Antibody Fv mutations against ribosomal silencing factor RsfS

The target was ribosomal silencing factor RsfS from Alphaproteobacteria: MIPPSSTLADRVYAFLDENKALDIVKIDLEGKSAFADAMIVANGTSGRFVKNLADKLKEFFHKNGYTDIHIEGTTTCDWVLVDGHDVIVHLFRPEIRELYNLEKMWSADFKHVSEA

The starting Fv, with heavy (HC) and light (LC) chains each numbered sequentially: VH: QVQLQESGPGLVQPSQSLSITCTVSGFSLLKYLVHWVRQSPGKGLEWLGVIFLFEIANYNAAFISRLSISKDNSKSQVFFKMNSLQTNDTAIYFCVRQSLDTTGLEYWGQGTLVTVSA VL: DVLMTQTPLSLPVSLGDQASISCRSSQTAPEIDGKSLLEWYLQKPGQSPKLLIYKASNRASGVPDRFSGSGSGTDFTLKISRVEAADLGVYYCFQIDYNQHTFGGGTKLEIK

Computed backbone of the complex, before any changes:
């Protein structure tokens, strides 16, 4: 019997969507990283919202048995890294996406994962 | 500890290509952006480009026709290639990690001197 | 095609003096939360540049409060209230624009 698969990355994606993060993209890192399984990229509409997402996500990782979660970028909250080890999460202000033309990252090399 | 180290050829003849490898440690290229900057007596500091979390790069418009930046995330290496060098491309070339807290250029390599001479 | 003009090119001072360095951009700096994406760097002899100020007026970690940045739009100023020997070197402004990032030409802060 094959158990139902619900990867940590899938649970993180669902958590971000439930907490109203925008433009969520899940990227499989097989062959690109020896340590992480996936990267997830999402936007928050304000620095306060990004900070809140990061804090909630840290709590989410803790509830799933992951400790020593590193968060960086919270001084400005323009771009926040939440390093969940197996899953790397980048949270952006939309202005950062525009400033660095980051849409190329997901449209050229990786498919956006649609979520219902 | 965050470290970046550039390795380049030192001396290049005019019209030839320049290749520099930036080896990073203490961080993952999947978590941070790396920029290239050069410094010359005539122009001071010049921003050349940035490689994003994956394989996409943006370039200074003045260099886009002859500059290519790429990386190998699994090897922690960023590659800089510039074609058609001239003597005014003589400079110290740096790779630089961007800070997430400030978006500023906070972690610099020591730089590698490239001299373009006939 | 952003041009960044710094003045003066050289600024001789005595230790303890106030110093003021100007940076003017040919294009309005982009803003996040009303703050211009304009940075100041100090490069001391034999060292890599060090970030002093980001978003026009925010001091980077570890930067003393005698450094202050101000300005918006196209005109920016860095002030040092009491120059110390450790402050000597070349100061650069740096503007973050869409698809283009630009350093100013530099201002050398040196002893009279």
């Amino acid at each position: 019997m094959i158990p139902p698969s619900s990867t940590l990355a899938d649970r993180v994606y669902a958590f971000l969507d439930e907490n109203k993060a925008l433009d969520i993209v899940k990227i499989d890192l097989e062959g690109k990283s020896a340590f992480a399984d996936a990267m997830i990229v999402a936007n928050g509409t304000s620095g306060r919202f990004v900070k809140n997402l990061a804090d909630k996500l840290k709590e989410f990782f803790h509830k799933n048995g992951y400790t020593d979660i590193h968060i960086e970028g919270t001084t400005t909250c323009d771009w926040v890294l939440v390093d969940g080890h197996d899953v790397i999460v980048h949270l952006f202000r939309p202005e950062i996406r525009e400033l660095y033309n980051l849409e190329k990252m997901w449209s050229a090399d990786f498919k956006h994962v649609s979520e219902a | 500890q965050v470290q970046l180290q550039e390795s380049g050829p030192g001396l290049v003849q005019p019209s030839q290509s320049l290749s520099i490898t930036c080896t990073v440690s203490g961080f993952s290229l999947l978590k941070y952006l790396v920029h290239w900057v050069r410094q010359s007596p005539g122009k001071g500091l010049e921003w050349l480009g940035v490689i994003f979390l994956f394989e996409i790069a943006n370039y200074n418009a003045a260099f886009i026709s002859r500059l290519s930046i790429s990386k190998d995330n699994s090897k922690s290496q960023v590659f800089f290639k510039m074609n058609s060098l001239q003597t005014n491309d003589t400079a110290i070339y740096f790779c630089v990690r961007q800070s997430l807290d400030t978006t500023g250029l906070e972690y610099w390599g020591q730089g590698t001197l490239v001299t373009v001479s006939a | 095609d952003v041009l960044m003009t710094q003045t003066p090119l050289s600024l001789p001072v005595s230790l303890g003096d106030q110093a003021s360095i100007s940076c003017r951009s040919s294009q309005t700096a982009p803003e996040i939360d009303g703050k211009s994406l304009l940075e100041w760097y100090l490069q001391k002899p034999g060292q890599s540049p060090k970030l002093l100020i980001y978003k026009a007026s925010n001091r980077a970690s570890g930067v003393p409060d005698r450094f202050s940045g101000s300005g918006s739009g196209t005109d920016f100023t860095l002030k040092i209230s009491r120059v110390e020997a450790a402050d000597l070197g070349v100061y650069y402004c740096f503007q973050i624009d869409y698809n283009q990032h630009t350093f100013g030409g530099g201002t050398k802060l040196e002893i009279k």

All structures and outcomes here were computed predictions, and none was tested experimentally.

1. The first mutant combined HC L30R, HC F52H and LC Y54E. HC Leu30 had touched target Leu29, Met39 and His90, HC Phe52 target Tyr100, Leu102 and Met105, and LC Tyr54 target Thr76. It was a far poorer predicted binder than the start. No reliable pose emerged, so it was only a guess that polar side chains suited these largely hydrophobic sites badly.

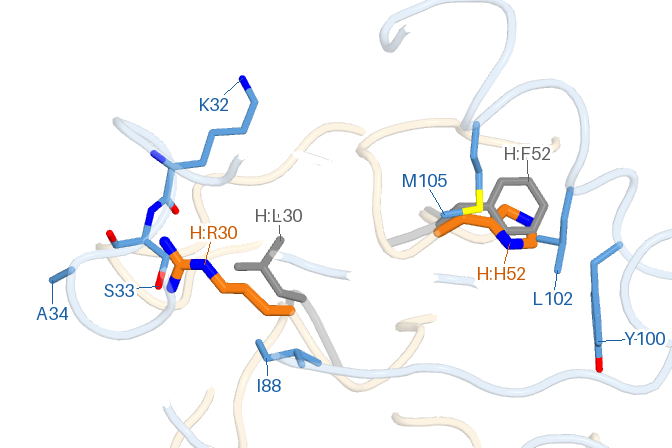
HC L30R and F52H overlaid on the earlier pose near target Ile88, Tyr100 and Leu102, with old side chains gray, new ones orange and target residues blue. Only one of the repeated predictions is pictured each time, with dashes for its possible hydrogen bonds; only those that persist from model to model count as bonds in the text.

2. HC R97H replaced a salt bridge partner of target Glu72, and LC Y54K replaced the framework tyrosine against target Thr76. The pair was expected to be a much weaker binder than the start. Its placement was uncertain, although losing the charge pair or the ring could have contributed.

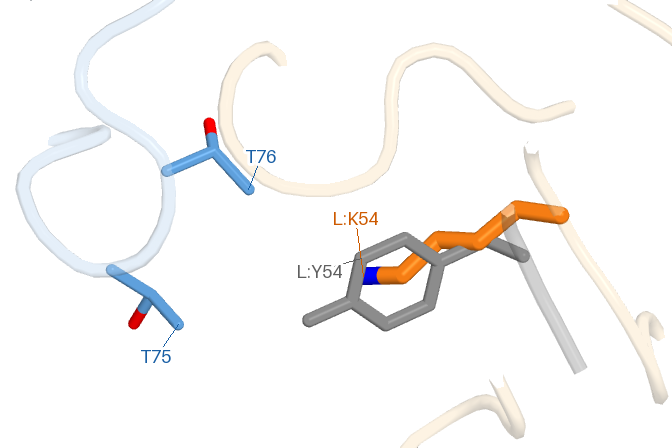
LC Y54K beside target Thr75 and Thr76.

3. HC Y32R changed a tyrosine that hydrogen-bonded to target Glu72 and touched Leu81, while LC Y98W enlarged a ring lying on target Glu98 and Leu99. This was a poorer predicted binder, so the start remained the running best. The tryptophan kept the same partners. The arginine formed a salt bridge with target Glu72 but left Leu81, and perhaps did not repay the cost of burying its charge.

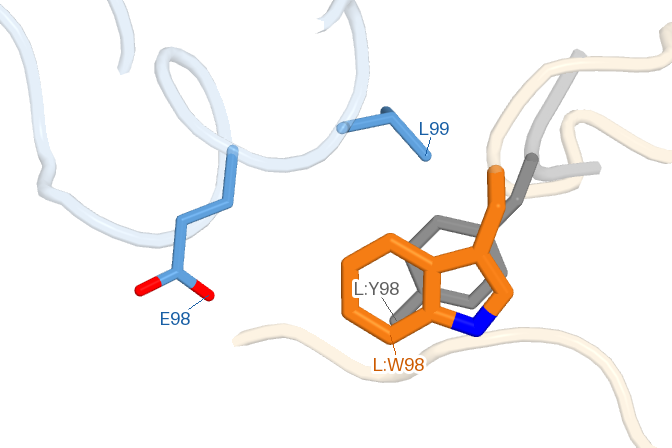
LC Y98W with target Glu98 and Leu99.

4. Next came HC F54L and N58Q in CDR-H2. The phenylalanine had rested on target Ile27, Leu29, Met39 and Phe110, while the asparagine only grazed target Tyr100 and Lys104. Expected to be a stronger binder, this mutant became the running best. HC Leu54 retained only target Ile27, and HC Gln58 had no stable partner, which did not explain the gain. The benefit may have been indirect, since HC Leu30 now reached target Ile88 and HC Gln98 leaned on target Tyr100.

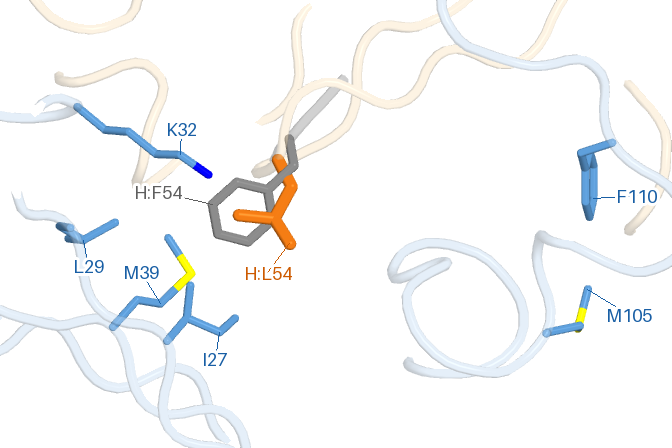
HC F54L among target Ile27, Leu29, Met39 and Phe110.

5. HC A57F altered a residue just brushing target Val113. Alongside it, HC D101K replaced a CDR-H3 aspartate that hydrogen-bonded to the target backbone at Gly73, Thr74 and Thr75, and to the Thr75 side chain. The result was a far poorer predicted binder than the running best. The phenylalanine found no lasting contact, and the lysine kept only a backbone bond to target Thr76, probably because an amine cannot accept hydrogen bonds as the carboxylate did.

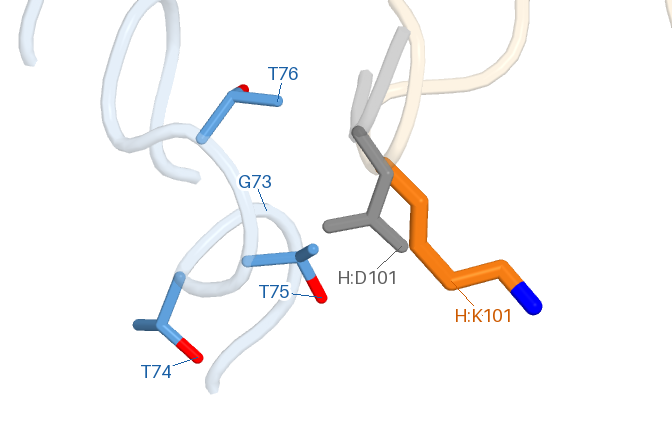
HC D101K at the target loop from Gly73 to Thr76.

6. HC I56M and L100Y changed residues touching, respectively, target Val113 and the target strand residues Glu72, Trp79 and Leu81. Predicted binding was about the same, and neither was kept. The methionine met target Lys104 and Ala108, and the tyrosine added target His90. However, the pose shifted and CDR-H1 lost contacts with target His90 and Leu81, possibly cancelling the gains.

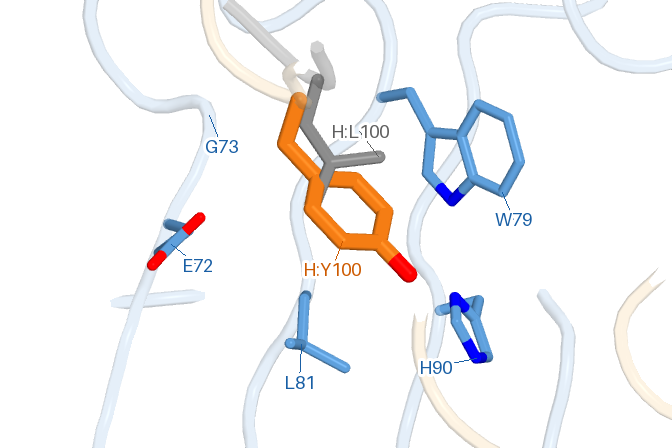
HC L100Y with target Glu72, Trp79, Leu81 and His90.

7. HC L33I reshaped a side chain against target Trp79 and Tyr100, and HC F52N removed a ring from target Tyr100 and Leu102. This better predicted binder took over as the running best. The isoleucine kept both partners. The asparagine still touched target Leu102 and hydrogen-bonded to the backbone of Tyr100 and Asn101, while HC Gln58 gained a bond to the backbone of target Leu99. A small amide likely suited this loop's exposed backbone better than a ring did, though neither mutation was tested alone.

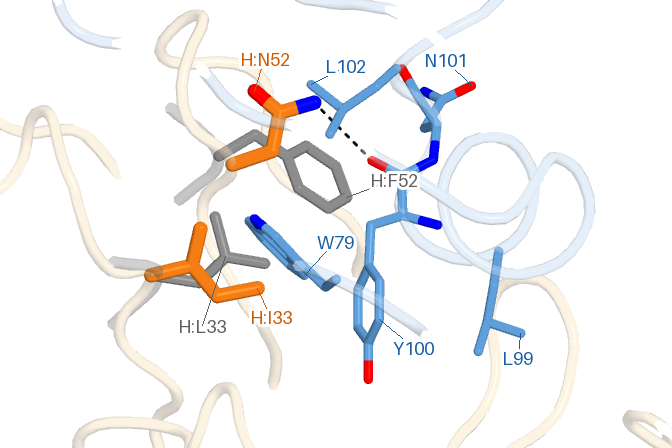
HC F52N and L33I near target Trp79, Tyr100, Asn101 and Leu102.

8. HC L100V shortened the leucine on target Glu72, Trp79 and Leu81, and HC D101Y replaced the aspartate bonded to the target's Gly73 to Thr76 loop. The mutant was expected to be a much weaker binder than the running best. The valine lost target Leu81, and the tyrosine merely lay against target Gly73. The vanished hydrogen bonds were the likelier cause, as in mutant 5.

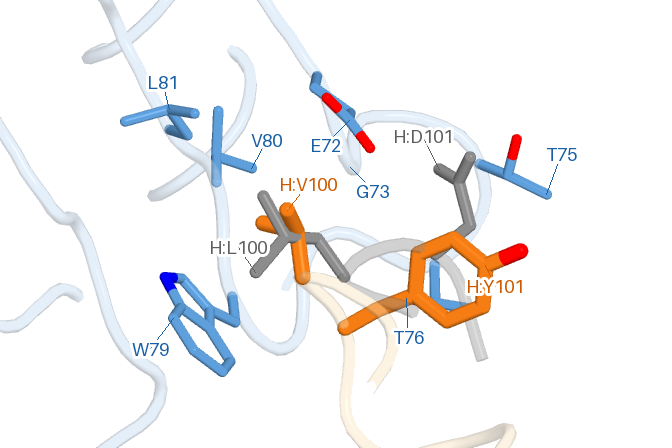
HC D101Y and L100V with target Glu72, Gly73, Thr75, Trp79 and Leu81.

9. Two glutamines changed in HC Q58R and Q98I. The first had hydrogen-bonded to the backbone of target Leu99, the second to target Tyr100. This was a comparable predicted binder, and the running best stood. Both bonds disappeared and the arginine only skimmed target Asn101, but the isoleucine reached target Trp79 and HC Leu54 reached target Phe110, which may have compensated.

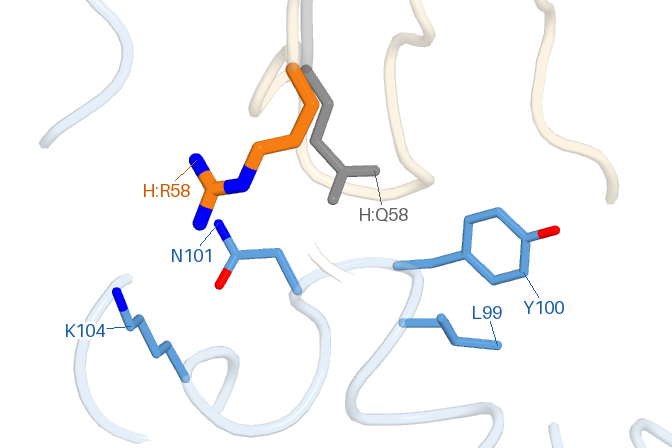
HC Q58R near target Leu99, Tyr100 and Asn101.

10. HC L30N replaced the leucine nestled against target Leu29, Met39 and Ile88, and LC D97A trimmed a residue in marginal contact with target Leu99. A far poorer predicted binder resulted. The alanine stayed marginal, while the asparagine kept the backbone bond to target His90 but none of the hydrophobic contacts. That loss probably mattered most, although CDR-H2 also lost contacts with target Asn101 and Leu102.

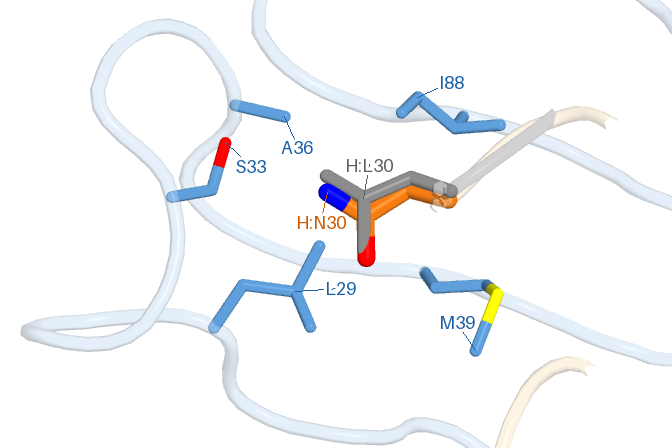
HC L30N among target Leu29, Met39 and Ile88.

11. HC L54V and L100A shrank two leucines, the first on target Ile27, Leu102 and Met105, the second on target Glu72, Trp79 and Leu81. This one was expected to be a weaker binder than the running best. The valine held only target Met105 and the alanine only target Glu72, suggesting too little reach to cover the hydrophobic surface.

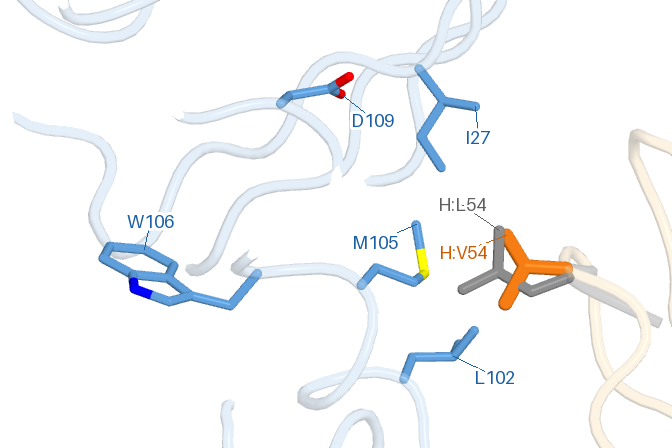
HC L54V with target Ile27, Leu102 and Met105.

12. HC L30M changed the leucine on target Leu29, Met39 and Ile88, and LC D33E lengthened the acid paired with target Arg93. The mutant was a poorer predicted binder and was dropped. The glutamate kept the salt bridge and added a bond to the backbone of target Gly47, but the methionine lost target Ile88. Leucine's branched shape may have fitted better.

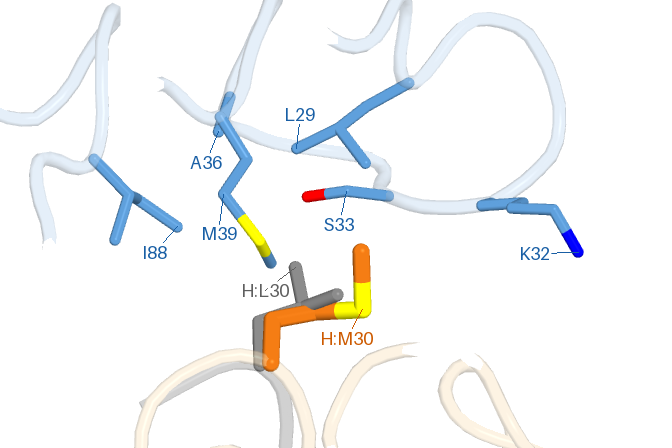
HC L30M beside target Leu29, Met39 and Ile88.

13. HC L30N returned, now with HC I33Y, altering the same leucine and the isoleucine against target Trp79 and Tyr100. Compared with the running best, it was expected to be a far weaker binder. There was no trustworthy pose to interpret, but a bulky tyrosine might have added crowding to the loss of the leucine.

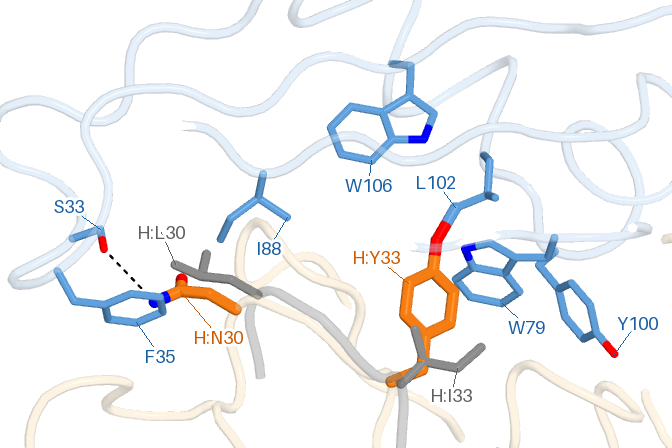
HC L30N and I33Y near target Trp79, Ile88 and Tyr100.

14. HC Y32H, Q98L and T103L came together. The tyrosine had hydrogen-bonded to target Glu72 and touched Leu81, the glutamine had bonded to target Tyr100, and the threonine had hardly reached target Ile96 and Tyr100. This was a better predicted binder and became the running best. The histidine preserved the bond to target Glu72, HC Leu98 covered target Trp79 and Tyr100, and HC Leu103 covered target Trp79 and Ile96. Fuller burial of the tryptophan plausibly outweighed the contacts that HC positions 32 and 100 lost with target Leu81, but no single mutation could be credited.

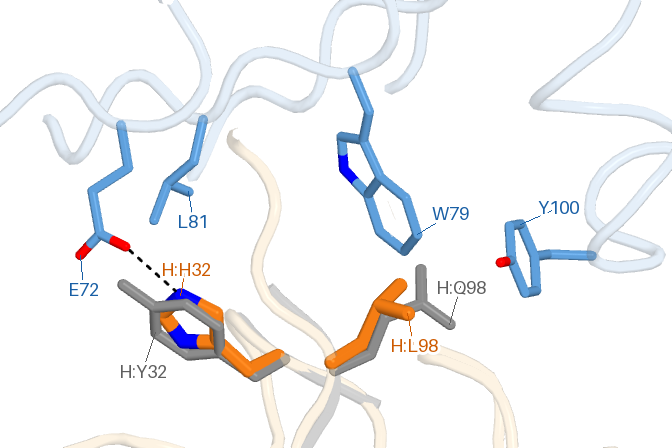
HC Q98L and Y32H with target Glu72, Trp79, Leu81 and Tyr100.

15. HC L54H replaced the leucine on target Ile27, Leu102, Met105 and Phe110, and LC L37I changed a residue at the fringe of target Ile96 and Leu99. Predicted binding hardly moved, so neither was carried forward. The isoleucine stayed peripheral, while the histidine touched target Ile27 and Glu103 and hydrogen-bonded to Asn101. With HC Asn52 also switching backbone partners, polar gains apparently balanced hydrophobic losses.

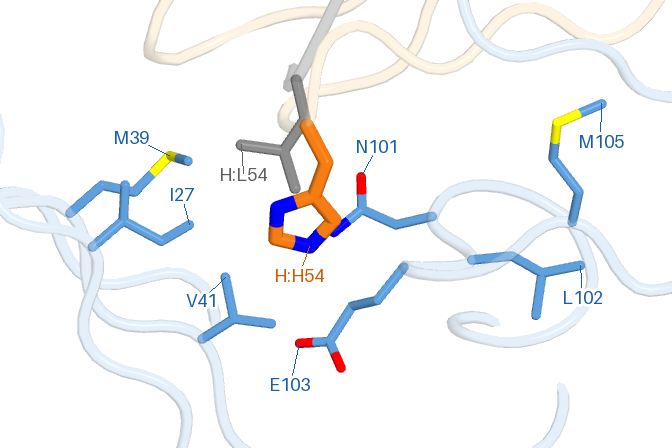
HC L54H near target Ile27, Asn101 and Glu103.

The best design overall was mutant 14, a far better predicted binder than the start. It carried HC Y32H, L33I, F52N, F54L, N58Q, Q98L and T103L with an unchanged LC, and its interface was modelled with confidence.

Its sequence: VH: QVQLQESGPGLVQPSQSLSITCTVSGFSLLKHIVHWVRQSPGKGLEWLGVINLLEIAQYNAAFISRLSISKDNSKSQVFFKMNSLQTNDTAIYFCVRLSLDTLGLEYWGQGTLVTVSA VL: DVLMTQTPLSLPVSLGDQASISCRSSQTAPEIDGKSLLEWYLQKPGQSPKLLIYKASNRASGVPDRFSGSGSGTDFTLKISRVEAADLGVYYCFQIDYNQHTFGGGTKLEIK

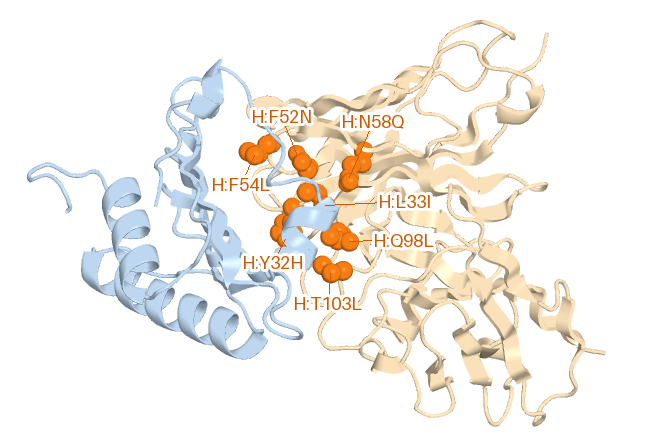
The final complex, with the target pale blue, the binder pale orange and side chains that differ from the start as orange spheres.

Although mutations were always tested in groups, the predictions favored aliphatic side chains on the target's hydrophobic surface: HC Leu30 against target Leu29, Met39 and Ile88, and HC Ile33, Leu53, Leu98, Leu100 and Leu103 around target Trp79. HC position 54 did well with a medium-sized residue, either leucine or histidine.

At the target's loops they favored hydrogen bonds to the backbone, from HC Asp101 to target Gly73 through Thr75, and from HC Asn52 and Gln58 to target Leu99 through Asn101. HC His32 bonded to target Glu72, while HC Lys31, LC Asp33 and LC Lys55 formed salt bridges with target Asp83, Arg93 and Asp78, respectively. The predictions disfavored mutants that replaced HC Leu30 or Asp101, shrank HC Leu100, or put a charge at LC position 54.